# Mutations at a nanobody paratope facing an OmpA family protein

## The starting design

The target was an OmpA family protein from Bacteroidota, and the sequence used may be one domain of it. The binder was a nanobody of 120 residues. Both the structures and the binding outcomes described here were computed, not measured.

Target sequence: MIAKAPDLIIEVGSHTDSVGNSEYNKKLSQERADNVINYLVSKGIDKNRLSAVGYGAEKPVSNNFNPDGTDNSEGRDKNRRTEFRVIGTLSSKTDDIDSGEDSN

Starting nanobody sequence: QVQLVESGGGLVQAGGSLRLSCAASGSILEILFVGWYRQAPGKQREVVATSDSLGRTNYADSVKGRFTISRDNDKNTVDLQMNNLKPEDTADYYCRALVSIGPYRFEFYWGQGTQVTVSS

Residues are numbered sequentially along each chain. In the starting model, the nanobody lay across a strand surface and a neighboring helix of the target. From CDR1, binder Leu32 covered target Phe84, while binder Phe33 sat among target Leu8, Ile10 and Val86. In CDR2, binder Ser53 hydrogen-bonded to the backbone of target Phe84 through both its side chain and its own backbone, and binder Leu54 lay against target Glu83 and Arg85. Binder Arg56 stood near target Arg85, a pairing of like charges. CDR3 reached the helix: binder Tyr104 hydrogen-bonded to target Arg32, binder Phe106 touched target Val36, Thr82 and Phe84, and binder Glu107 formed a salt bridge with target Lys43. This design was the first template.

## Pro103 to Tyr

The candidate with Pro103 to Tyr in CDR3 ranked far worse than the template in the prediction, so the template stood. Pro103 had made no steady contact with the target, and Tyr103 could not be placed reliably against it. A large aromatic ring may have been hard to accommodate beside the contact residues of this loop.

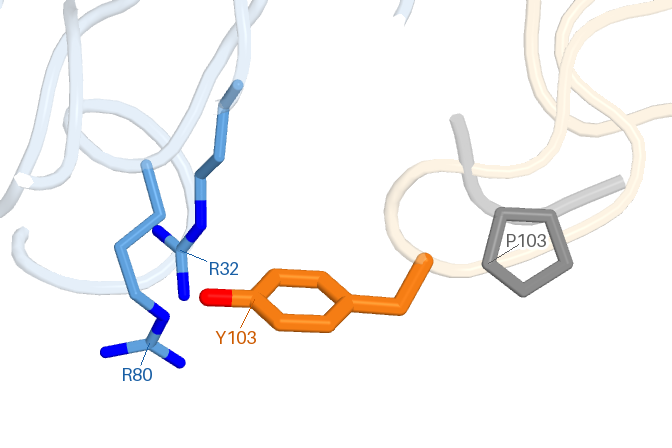
Pro103 to Tyr near target Arg32 and Arg80, with the old side chain in gray, the new one in orange and the target's residues in blue. Dashes in these pictures mark polar contacts in a single prediction; the text goes by what most predictions agree on, which may be fewer bonds.

## Phe33 to Leu, Arg96 to Ser and Glu107 to Ser

This triple candidate came out behind in the prediction and was not carried forward. In the template, Phe33 met target Leu8, Ile10 and Val86, Arg96 lay against target Asn104, and Glu107 engaged target Tyr39 and Lys43. None of the replacements had a dependable modelled position. Uncharged Ser107 could not restore the salt bridge to Lys43, which may have contributed, but the three effects cannot be separated.

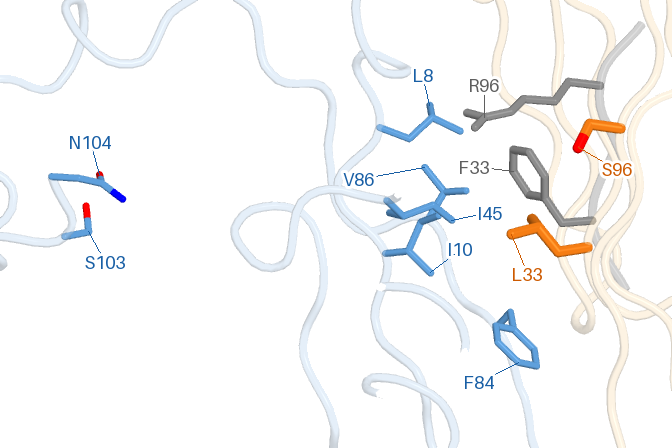
Phe33 to Leu and Arg96 to Ser, with target residues including Leu8, Ile10, Phe84, Val86 and Asn104.

## Phe33 to Ile

The single mutation Phe33 to Ile was strongly favored by the calculation, and the candidate became the new template. Ile33 kept the contacts with target Ile10 and Val86, gave up Leu8 and gained Phe84. Elsewhere, binder Tyr37 gained a hydrogen bond to target Asp7, and binder Val47 now touched target Asp7 and Thr89. A smaller side chain that stayed fully apolar probably suited this greasy patch better than the bulky ring.

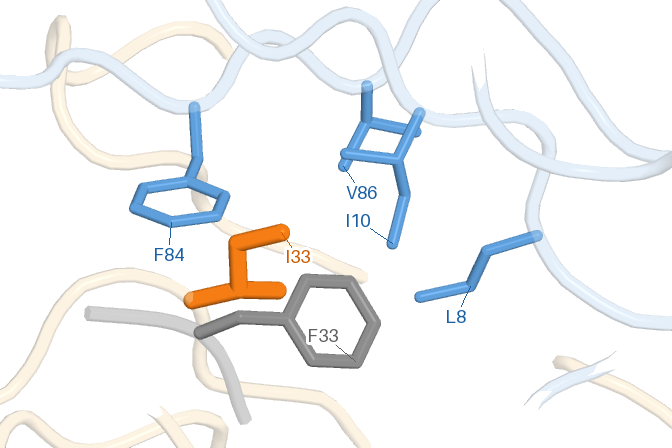
Phe33 to Ile beside target Leu8, Ile10, Phe84 and Val86.

## Leu54 to Lys

With Leu54 to Lys in CDR2, the candidate ranked worse, and the Ile33 template was retained. Leu54 had rested on both target Glu83 and Arg85; Lys54 kept only Glu83. Binder Glu107 also lost its packing against target Tyr39. Repulsion between Lys54 and Arg85 is a likely cause, apparently not offset by the nearby negative charge of Glu83.

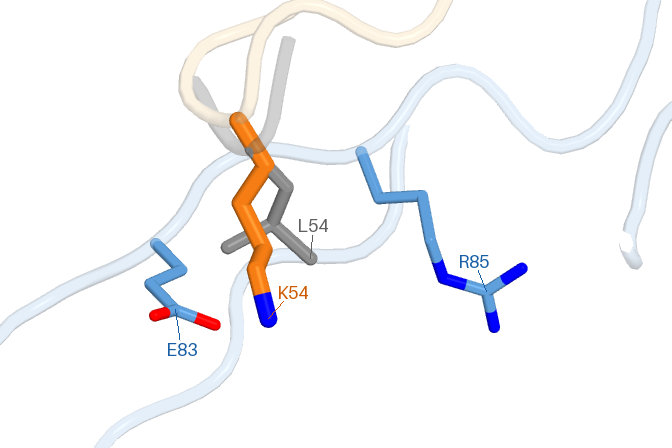
Leu54 to Lys beside target Glu83 and Arg85.

## Ile33 to Tyr, Leu54 to Asp and Phe106 to Tyr

This combination came out far behind the template, which was kept. Ile33 had contacted target Ile10, Phe84 and Val86, Leu54 had spanned Glu83 and Arg85, and Phe106 had bridged Val36, Thr82 and Phe84. No replacement settled into a trustworthy predicted position. Tyr33 brought both bulk and a polar hydroxyl to an apolar patch, a plausible but unisolated contribution.

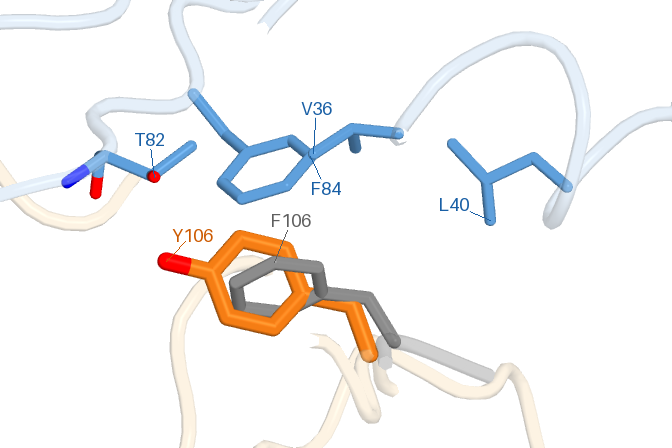
Phe106 to Tyr, laid onto the earlier design's pose, with target Val36, Leu40, Thr82 and Phe84.

## Leu32 to Gly, Ser53 to Trp and Leu98 to Tyr

The calculation heavily disfavored this candidate, and the template did not change. All three original residues met target Phe84: Leu32 and Leu98 through apolar contact, Ser53 through contact and hydrogen bonds to its backbone. The new residues had no well-defined modelled placement. Gly32 has no side chain with which to cover Phe84, which may explain part of the loss, though the mutations were not tested apart.

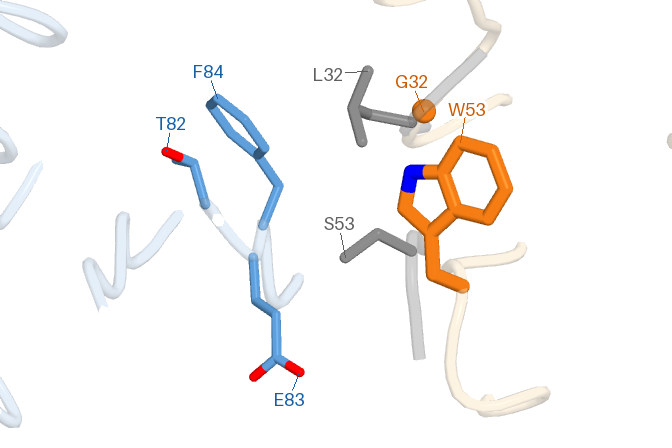
Ser53 to Trp and Leu32 to Gly, laid onto the earlier design's pose, with target Thr82, Glu83 and Phe84.

## Leu32 to Arg, Thr50 to Tyr and Phe106 to Met

Here too the candidate ranked far worse and was set aside. In the template, Leu32 covered target Phe84, Thr50 touched target Leu8, and Phe106 reached target Val36, Thr82 and Phe84. The model gave no reliable arrangement for the substitutes. Arg32 would have set a charge against the apolar ring of Phe84, one possible reason among three simultaneous changes.

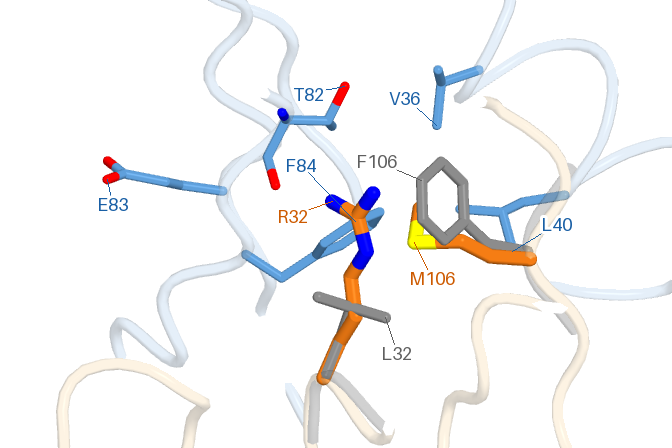
Phe106 to Met and Leu32 to Arg, laid onto the earlier design's pose, with target residues including Val36, Thr82, Glu83 and Phe84.

## Ile33 to Leu, Leu54 to Phe and Glu107 to Pro

The prediction placed this candidate far behind, leaving the template in place. Leu33 and Phe54 remained apolar, but neither they nor Pro107 were positioned with any certainty. Pro107 could not replace the negative charge that Glu107 had held opposite target Lys43. That loss may have mattered, although the combination does not show how much.

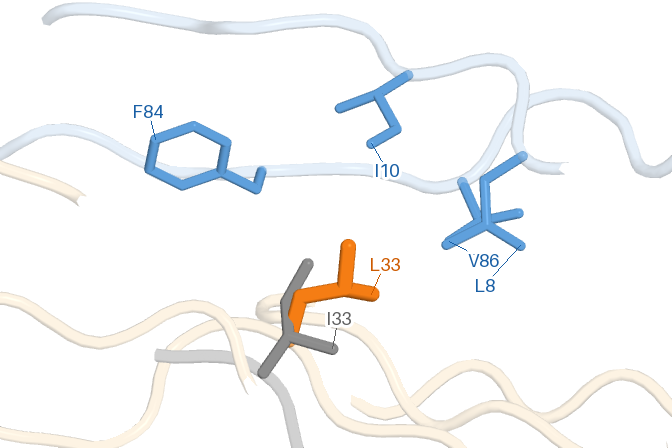
Ile33 to Leu beside target Leu8, Ile10, Phe84 and Val86.

## Phe106 to Tyr

Tested alone, Phe106 to Tyr ranked about level with the template, which was therefore kept. Tyr106 still lay against target Val36 and Phe84 but no longer touched Thr82. The retained aromatic ring probably accounts for the near-neutral result. This mutation alone is thus unlikely to explain the large drop of the earlier triple candidate that contained it.

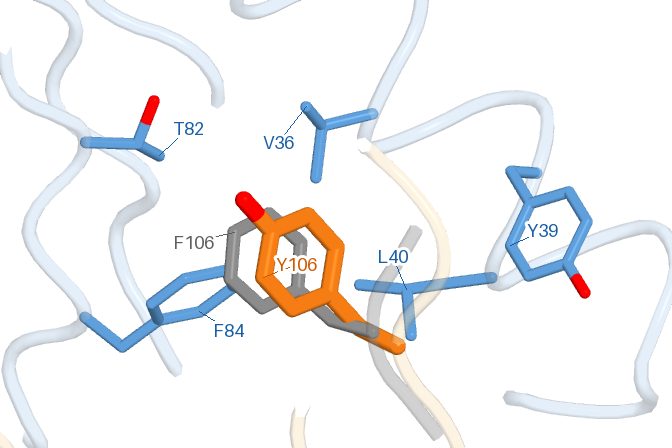
Phe106 to Tyr with target Val36, Tyr39, Leu40, Thr82 and Phe84.

## Ser53 to Arg, Tyr104 to His and Glu107 to Thr

This candidate ranked far worse, and the template remained. The modelled pose shifted: Arg53 made no steady contact with the target, while His104 and Thr107 only grazed target Tyr39. Binder Asp52 also lost its contacts with target Arg85 and Val86. Uncharged Thr107 could not keep the salt bridge to target Lys43, a likely but unisolated part of the decline.

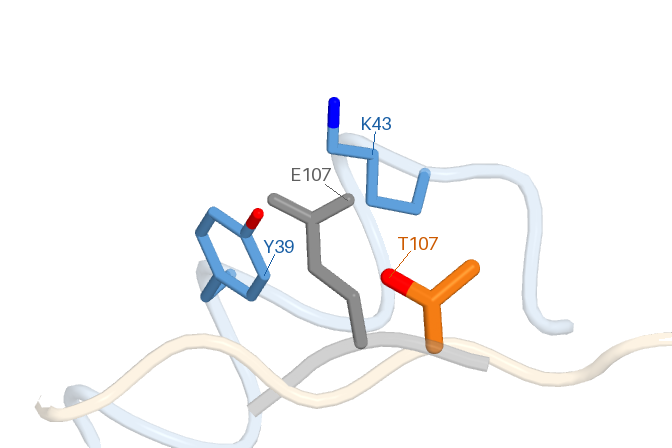
Glu107 to Thr beside target Tyr39 and Lys43.

## Leu54 to Phe

Alone, Leu54 to Phe was disfavored by the calculation, and the template was unchanged. Phe54 kept target Glu83 and Arg85 and added Phe84. Around it, binder Arg45 gained target Ala5 and Ser53 gained Glu83, while Val47 lost Asp7 and Thr50 lost Leu8. More contact at position 54 did not bring a better rank, and the contacts do not clearly explain why.

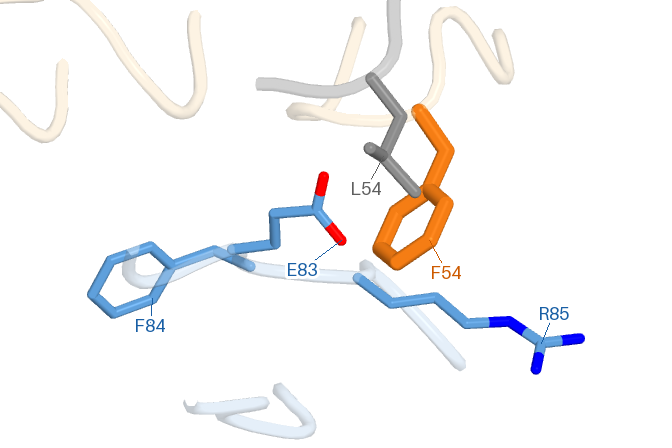
Leu54 to Phe beside target Glu83, Phe84 and Arg85.

## Ile33 to Tyr, Ser53 to Arg and Leu54 to Arg

The candidate came out far behind in the prediction and was not adopted. Its three new side chains lacked a dependable placement where Ile33, Ser53 and Leu54 had met the target strand. Two added positive charges near target Arg85 may have been unfavorable, but the share owed to each mutation remains unknown.

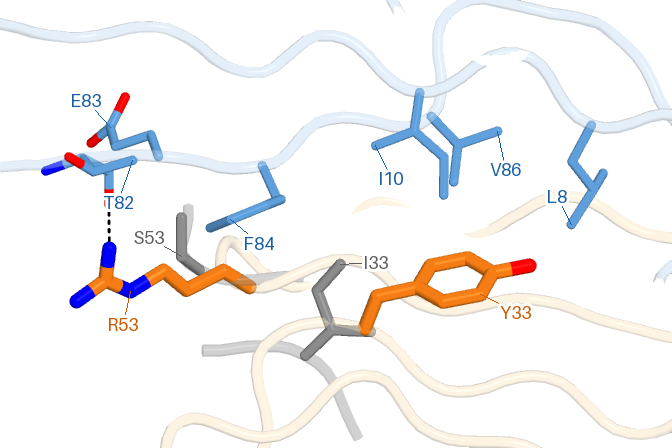
Ile33 to Tyr and Ser53 to Arg, with target residues including Ile10, Glu83, Phe84 and Val86.

## Asp52 to Gly, Arg96 to Pro and Tyr104 to Phe

This candidate also ranked far worse, so the template was retained. Asp52 had contacted target Arg85 and Val86 and hydrogen-bonded to the backbone of Val86. Arg96 had formed a salt bridge with target Asp7, and Tyr104 a hydrogen bond with target Arg32. The replacements could not be modelled securely. All three lacked the polar or charged group behind those interactions, which plausibly hurt the computed binding.

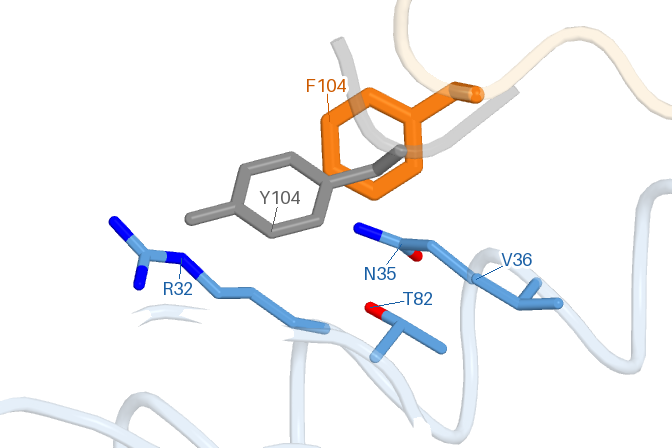
Tyr104 to Phe with target Arg32, Asn35, Val36 and Thr82.

## Arg56 to Lys, Tyr104 to Asp and Arg105 to His

This candidate ranked better than the template and replaced it. Asp104 formed a salt bridge with target Arg32 and kept its contact with Val36; His105 still lay against target Tyr39. Lys56 made no steady contact, whereas Arg56 had touched target Arg85. Binder Val47 lost Thr89, and Glu107 lost both its hydrogen bond and its packing with Tyr39. Opposite charges at Asp104 and Arg32 offer a reasonable explanation, but the gain belongs to the combination.

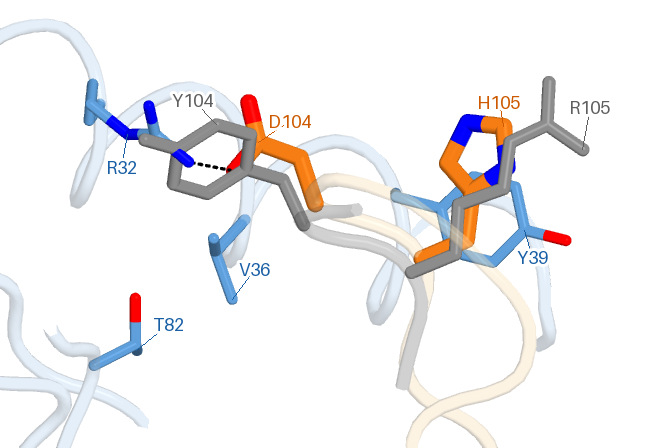
Tyr104 to Asp and Arg105 to His, with target Arg32, Val36, Tyr39 and Thr82.

## Leu32 to Ile

With Leu32 to Ile in CDR1, the candidate came out behind, and the new template was kept. Ile32 still covered target Phe84. Binder Glu107 regained its hydrogen bond to target Tyr39, but Phe106 lost Thr82. These small exchanges do not account clearly for the result; the two side chains differ mainly in shape.

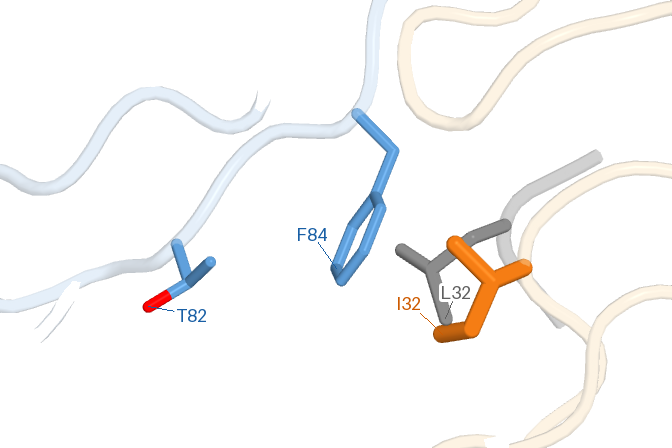
Leu32 to Ile beside target Thr82 and Phe84.

## Leu54 to Asp

Leu54 to Asp ranked worse, and the template was again retained. Asp54 gained a salt bridge with target Arg85 but lost contact with Glu83, while binder Asp52 lost its packing on target Val86. A negative charge near Glu83 probably offset some of the benefit of pairing with Arg85.

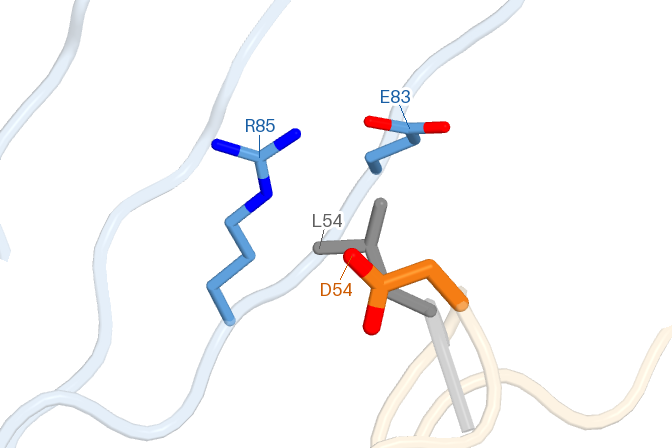
Leu54 to Asp beside target Glu83 and Arg85.

## The final design

The best design overall was the candidate carrying Ile33, Lys56, Asp104 and His105. It ranked far better than the starting design, with a confidently predicted interface.

Final nanobody sequence: QVQLVESGGGLVQAGGSLRLSCAASGSILEILIVGWYRQAPGKQREVVATSDSLGKTNYADSVKGRFTISRDNDKNTVDLQMNNLKPEDTADYYCRALVSIGPDHFEFYWGQGTQVTVSS

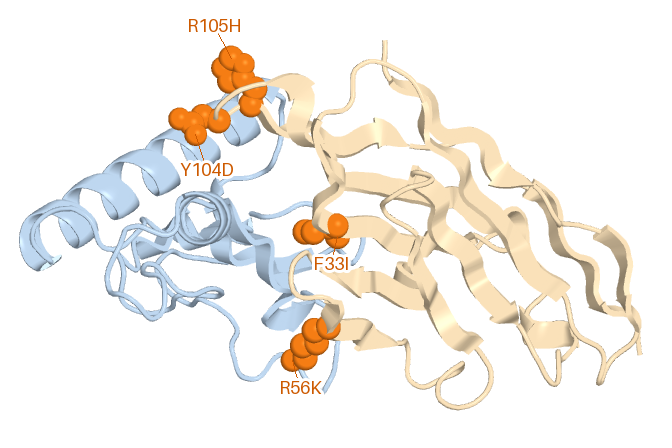
The whole final complex, with the target in pale blue, the binder in pale orange and the side chains that differ from the start as orange spheres.

## What this target wants from a binder

The predictions favored an apolar center around target Ile10, Phe84 and Val86. At binder position 33, Ile was preferred to Phe; Leu and Tyr appeared only in losing combinations, so their own effects stayed uncertain. Position 32 favored Leu over Ile, and position 106 accepted either Phe or Tyr. Leu98 also covered Phe84, though its replacement was tried only in company.

Leu54 outranked Lys, Phe and Asp in single tests. Beside target Glu83 and Arg85, neither a charge nor a larger ring improved on it. Ser53, with its hydrogen bonds to the backbone of Phe84, and Asp52, which bonded to that of Val86, seem worth keeping, although both were changed only within groups.

At the edges, complementary charge appeared useful: Asp104 facing target Arg32, Arg96 facing Asp7 and Glu107 beside Lys43. Support for each remains tentative because none was isolated. The predictions advise against Tyr at position 103, and suggest caution with bulky or charged replacements at the strand-facing positions and with several simultaneous changes to contact residues.